Student: The target is small nuclear ribonucleoprotein Sm D2: MELEQPEVPKEGEGVAGPLSMLADAVKNSTQVLIALRNNRKLLARVRAFDRHFNMVLENVSVFWTEKGGKGRGVKRAEDVEKDMFVSKMFLRGAGVVLVLKNPK

The starting binder is a nanobody: QVQLQESGGGLVQPGGSLRLSCAASGFTVRISLTNWVRQAPEKGLEWVSAIFGRVGLTMYKDSVKGRFTVSRDNAKNTLYLQMNSLKPEDAAQYYCAKQGYDRTGDYAYRGQGTQVTVSS

Co-folded model of the target and the binder:
Amino acid sequence: MELEQPEVPKEGEGVAGPLSMLADAVKNSTQVLIALRNNRKLLARVRAFDRHFNMVLENVSVFWTEKGGKGRGVKRAEDVEKDMFVSKMFLRGAGVVLVLKNPK
Amino acid sequence: QVQLQESGGGLVQPGGSLRLSCAASGFTVRISLTNWVRQAPEKGLEWVSAIFGRVGLTMYKDSVKGRFTVSRDNAKNTLYLQMNSLKPEDAAQYYCAKQGYDRTGDYAYRGQGTQVTVSS
């Protein structure tokens, strides 16, 4: 359990805590978007989790950005979105900043 | 530096519509995770919607699904929230927010917000 709740699960009627959201995602095979402290994003299905947000993930799309250069402008190299696919992944909960359910 | 500026709020009757805008600079909305969050008086921040990545994956809080649509104009680096069938419970200060990496793990980057008021 985190020391402080992420802002997502705290508000709204009927909203359960972060672990309840993960339990629902596992039950319904709901895809989640996970933001990590290292600026990576994971789009994945959660197979299993524990109370520390450690997770076994499946069908993981990993996203990150690489800088194109300093100073922004149309004439300069733009930041580039990169991705890769990993069929299974163990994610340590300590790196998790935010988890959002994808309704589809 | 990251900056976000919300606009488009106002007063509407129940069932009405508004479109909020969020002009972003210092990052590219097309490849980012950007959120709409809201805060009613004496309440904390409530997540409403998000859009992510080049393909524009959209996500919504259950209570707004079917009524709200998040979108963006990548050429203008601007995020939108189309709000239809507004209810009194939707009244709040609305913010667009970029995921930050400070020690609080919160919506570190957001604008000043725009007020949505729904008269009953």

Where do they meet?

Tutor: Mostly on the target's strands. All structures and binding effects here are computed, and none has been tested by experiment. Numbering runs sequentially along each chain, without an antibody scheme.

Binder L33, W47, F52 and M59 cover a largely hydrophobic patch formed by target L33, F63, L100 and the long side chain of K41. Around it, binder R30 and R54 form salt bridges with target E78 and E81, respectively, and binder Y101 lies against target N39.

Student: What does F52R in CDR2 do?

Tutor: The modelled interaction gets weaker. Binder F52 rests against target L33, K41 and F63, whereas the arginine mutant cannot be placed reliably. Trading an aromatic ring for a positive charge probably suits neither the hydrophobic residues nor the lysine.

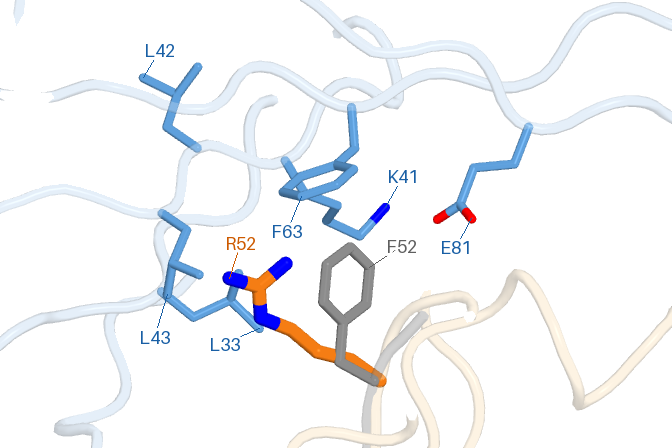
F52R is overlaid on the earlier pose, with the old side chain gray, the new one orange and target residues, including L33, K41 and F63, blue. Here and below, any dashes link polar atoms that lie close in one sampled model; the text follows the consensus of the predictions, so the two can differ.

Student: And F52L at the same position?

Tutor: This also weakens the predicted interaction, and no dependable pose emerges. Leucine is hydrophobic, but it may lack the breadth to span target L33, K41 and F63 as the ring does.

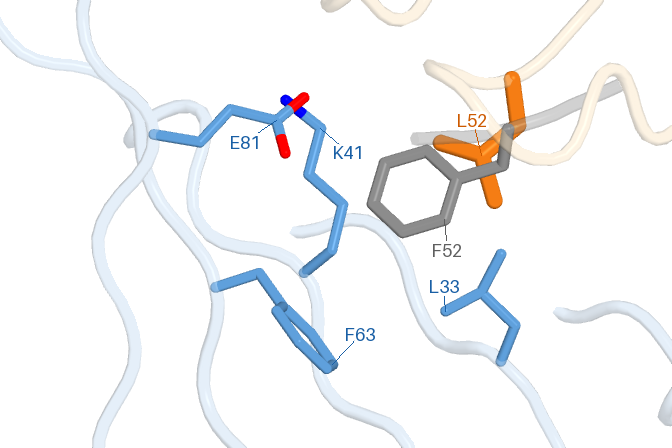
F52L is shown with target L33, K41, F63 and E81.

Student: How does L33I in the binder's CDR1 fare?

Tutor: Predicted binding is weaker, so the start remains the best design so far. Binder L33 nestles against target L33, K41 and L100, while the mutant's placement is uncertain. Isoleucine has the same size but branches nearer the backbone, which suggests that shape matters here.

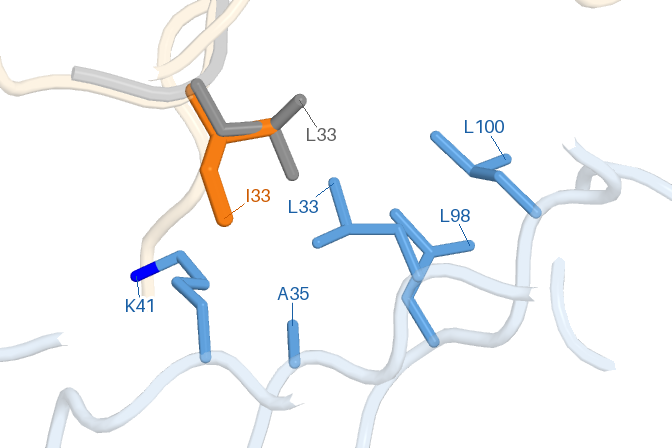
Binder L33I is overlaid on the earlier pose beside target L33, A35, K41, L98 and L100.

Student: What about Y107F in CDR3?

Tutor: The modelled interaction gets stronger, and the replacement is kept. Tyrosine only grazes target L98, but phenylalanine settles against it as the pose shifts. Without the hydroxyl, the ring is probably a better neighbour for that nonpolar side chain.

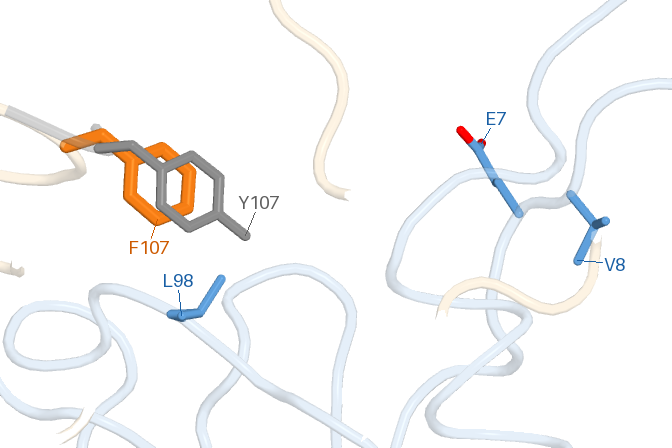
Y107F is shown with target E7, V8 and L98.

Student: With F107 in place, what does T58W in CDR2 do?

Tutor: The prediction is about the same, so T58 stays. Either residue merely brushes target P103. In the shifted pose, binder R54 gains contact with target F63 and hydrogen bonds to the backbones of target W64 and K82, but loses its backbone hydrogen bond to target E81. Binder I31 also leaves target D79. These changes may cancel out.

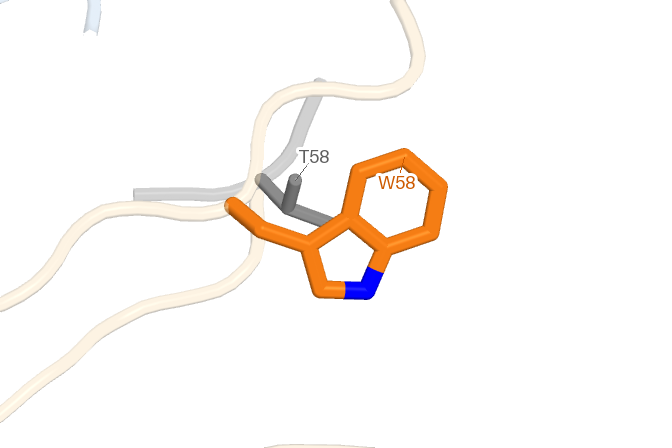
T58W is shown with no target residue close enough to draw.

Student: What happens with T104P in CDR3?

Tutor: It strengthens the modelled interaction and joins Y107F in the best design so far. Threonine has no steady partner, and proline only lightly meets target L3, V96 and V97. However, the pose shifts: the backbone of binder Y101 now hydrogen bonds to target R37, and that of binder G105 to the backbone of target V97. Proline restricts backbone motion, so it may hold the loop where its neighbours can make these bonds.

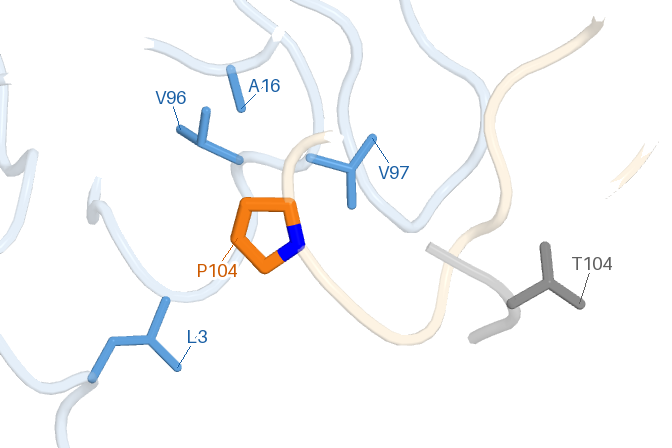
T104P is shown near target L3, A16, V96 and V97, with the old binder overlaid on the new pose.

Student: And P104N, changing that residue again?

Tutor: The interaction is predicted to weaken, so P104 stays. Asparagine gives up proline's light contacts and finds no lasting ones. The binder shifts, losing both new hydrogen bonds and another between its Y101 and target N39. That fits the idea that proline shapes the loop.

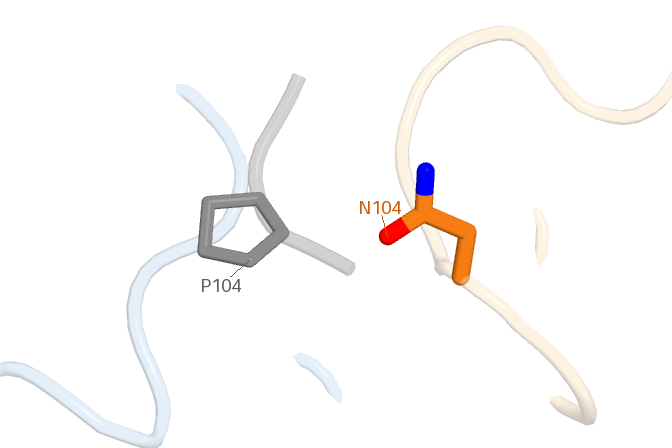
P104N is shown with the old binder overlaid on the new pose and no target residue within drawing range.

Student: What does G53E in CDR2 give?

Tutor: A weaker modelled interaction. Glycine sits just within reach of target E81, while glutamate makes no steady contact, perhaps because the two acids repel. As the pose moves, binder R54 loses its backbone hydrogen bond to E81. It gains contacts with target F63 and W64, and binder R30 pairs with target E81, but these apparently do not compensate.

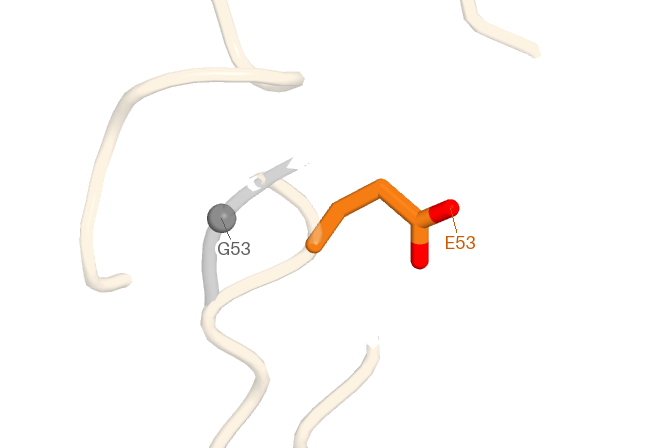
G53E is shown with the old binder overlaid on the new pose and no target residue near enough to draw.

Student: How about N35Y in CDR1?

Tutor: Computed binding weakens. Asparagine skims target L100, and tyrosine lies against target L98 instead. Meanwhile, binder L33 loses target L100, and the backbone hydrogen bonds from binder Y101 and G105 disappear. The bulky ring may make its own contact at its neighbours' expense.

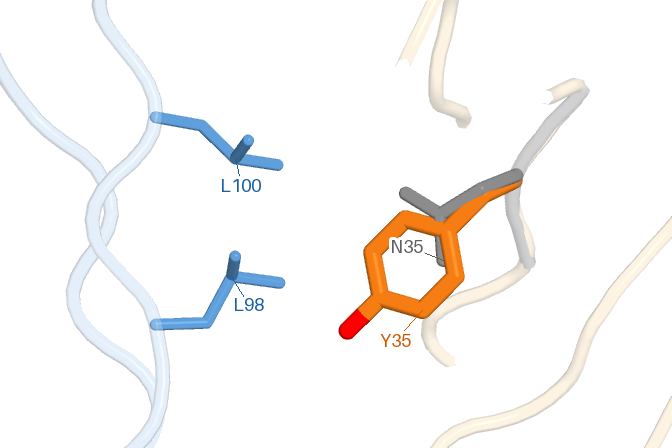
N35Y is shown with target L98 and L100.

Student: Back in CDR2, what does F52T do?

Tutor: The modelled interaction gets much weaker, and the mutant has no trustworthy pose. Small, polar threonine probably cannot cover target L33, K41 and F63. Together with the arginine and leucine mutants, this points to a need for a broad nonpolar face.

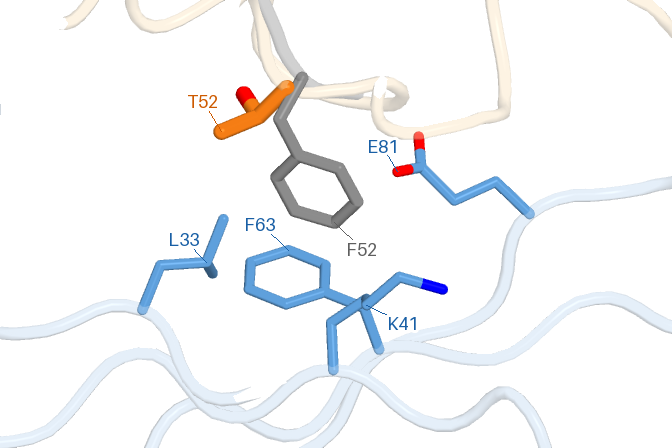
F52T is overlaid on the earlier pose beside target L33, K41, F63 and E81.

Student: And A50R, nearby in CDR2?

Tutor: Predicted binding is far weaker here too. Alanine makes glancing contact with target L100, and with arginine the binder cannot be positioned with confidence. A long, charged side chain likely finds neither room nor a polar partner beside that leucine.

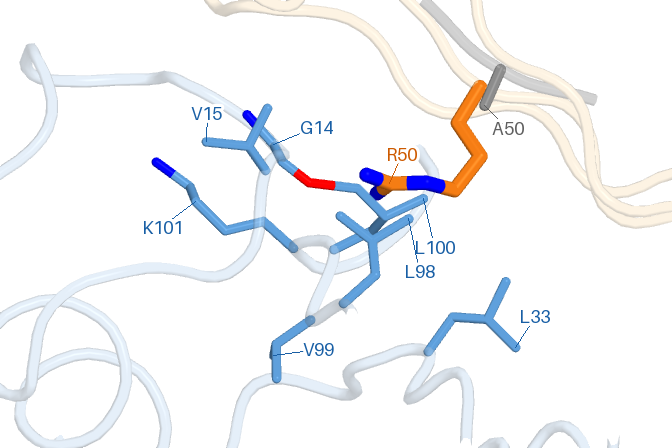
A50R is overlaid on the earlier pose among target residues including L33, L98, L100 and K101.

Student: What about N35V in CDR1?

Tutor: The modelled interaction is essentially unchanged, so N35 stays. A faint contact with target L100 gives way to a faint one with L98. In the shifted pose, binder I31 reaches target V80, binder Q99 bonds to the backbone of target L36, and binder D106 forms a salt bridge with target R37. Seemingly offsetting this, binder L33 loses target L100, and binder Y101 loses its hydrogen bonds to target R37 and N39.

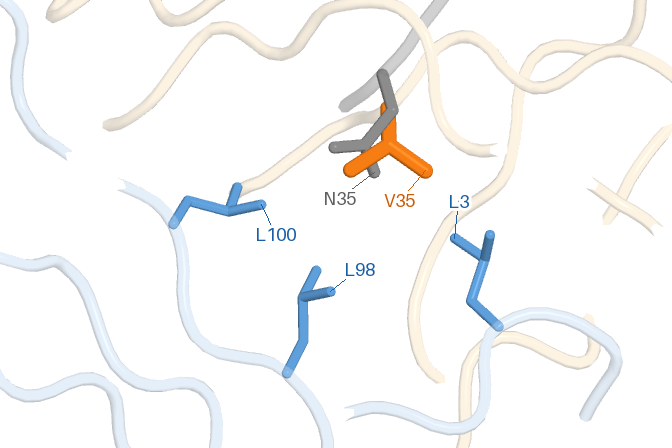
N35V is shown with target L3, L98 and L100.

Student: How does D106P in CDR3 fare?

Tutor: The modelled interaction gets much stronger, and D106P is carried forward with T104P and Y107F. Aspartate has no stable contact, whereas proline sits against target V97 and L98. The pose shifts, and binder Q99 hydrogen bonds to the backbone of target L36 and leans on target N39.

Binder Y101 and G105 lose their hydrogen bonds to target R37, N39 and V97, so those bonds appear dispensable in this arrangement. A rigid, nonpolar ring probably suits this hydrophobic stretch of strand better than a charge does.

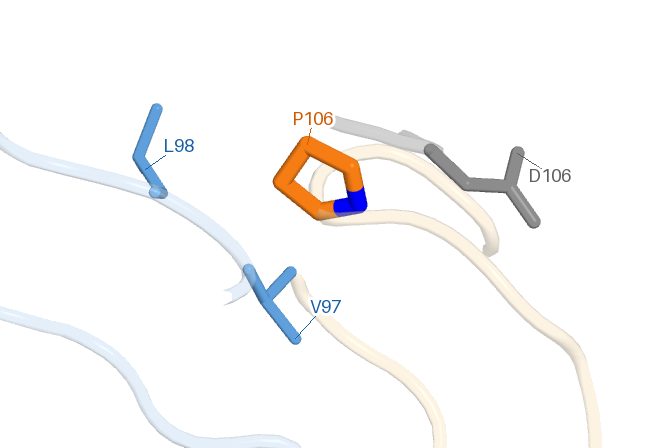
D106P is shown beside target V97 and L98, with the old binder overlaid on the new pose.

Student: On that design, what does T58Y in CDR2 do?

Tutor: Predicted binding hardly changes, and T58 is retained. In the best design so far, its backbone hydrogen bonds to the backbone of target K104, while tyrosine only grazes target P103. Binder I31 loses target T65 and binder L33 loses target L100. In what may be an even trade, binder R30 pairs with target E81, and binder R54 rests on target F63 and E81.

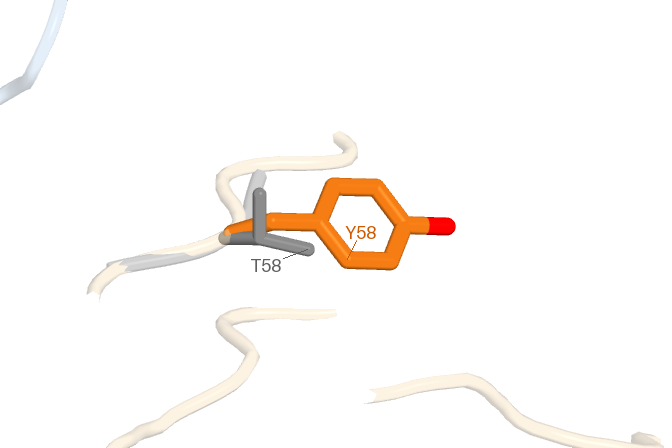
T58Y is shown with the old binder overlaid on the new pose and no target residue close enough to include.

Student: What happens with L33W in the binder's CDR1?

Tutor: It greatly weakens the modelled interaction. Tryptophan keeps leucine's contacts with target L33, K41 and L100 and adds I34, A35 and L98. The pose shifts, and although binder R30 and R54 gain contacts around target E81, binder F107 loses target L98 and binder I31 loses target D79. The large ring may displace better-fitting neighbours, though the contacts alone do not explain so large a decline.

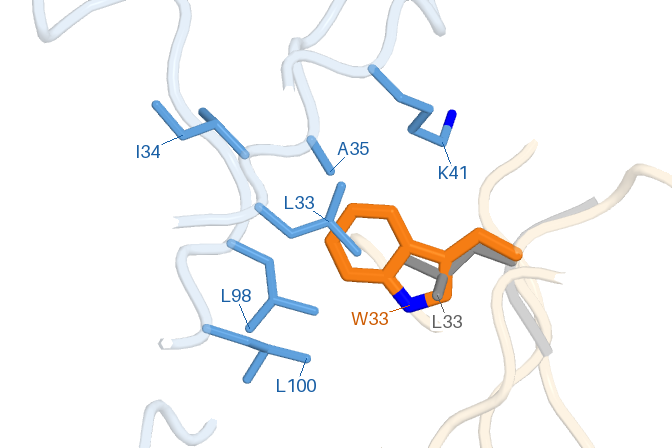
Binder L33W is shown with target L33, I34, A35, K41, L98 and L100.

Student: What about P106V in CDR3?

Tutor: The computed interaction gets weaker. Valine is hydrophobic, yet it does not keep proline's hold on target V97 and L98. In the altered pose, binder Q99 moves from target L36 and N39 to V97, and binder Y101 regains its bonds to target R37 and N39. Proline's backbone constraint therefore seems to matter beyond its nonpolar surface.

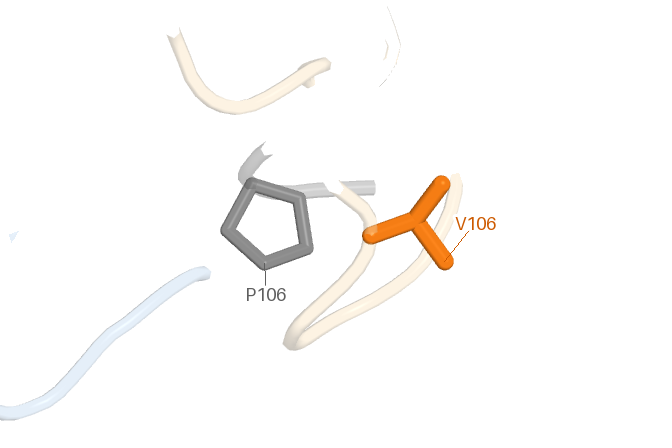
P106V is shown with the old binder overlaid on the new pose and no target residue in drawing range.

Student: And P106R?

Tutor: Modelled binding becomes much weaker, so P106 stays. Arginine gives up target V97 and L98 and only brushes target E7. The pose shifts, and binder Q99 again trades target L36 and N39 for V97. A flexible, charged residue presumably supplies neither the loop shape nor the surface that fits here.

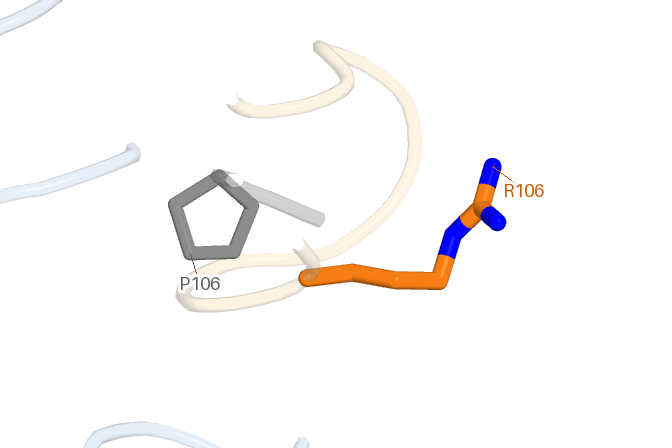
P106R is shown with the old binder overlaid on the new pose and no target residue near enough to appear.

Student: Which design comes out best overall?

Tutor: The T104P/D106P/Y107F mutant, whose modelled interaction is much stronger than the start's and whose interface is predicted with confidence: QVQLQESGGGLVQPGGSLRLSCAASGFTVRISLTNWVRQAPEKGLEWVSAIFGRVGLTMYKDSVKGRFTVSRDNAKNTLYLQMNSLKPEDAAQYYCAKQGYDRPGPFAYRGQGTQVTVSS

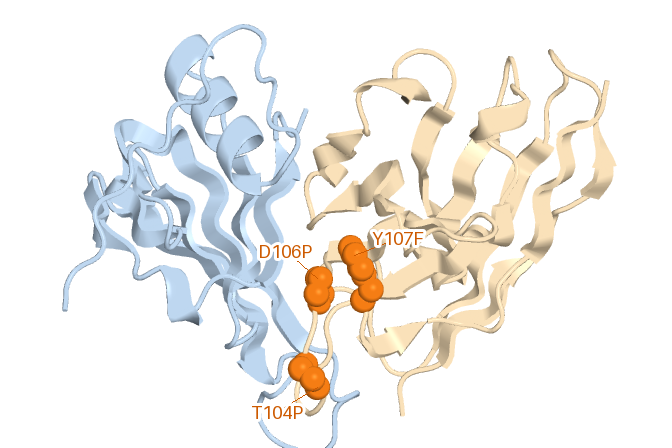
The whole final complex is shown with the target pale blue, the binder pale orange and the side chains that differ from the start as orange spheres.

Student: So what does this target want from a binder?

Tutor: The predictions favor a closely fitted hydrophobic centre. Binder F52 and L33, supported by W47 and M59, cover target L33, K41, F63 and L100. Phenylalanine at 52 and leucine at 33 outperform every alternative tried. In CDR3, the predictions favor prolines at 104 and 106, probably to shape the loop, with P106 against target V97 and L98 and a phenylalanine at 107 also meeting L98.

Around this centre, binder I31 contacts target T65 and D79 to E81, and binder L57 contacts target P103 and K104. Binder R54, T58 and Q99 add hydrogen bonds involving backbone atoms. Of these, only position 58 is varied, and aromatic residues there bring no predicted gain.

The predictions argue against charged residues at binder positions 50, 52, 53 and 106, and against bulky rings at 33 and 35, even when those rings touch more of the target.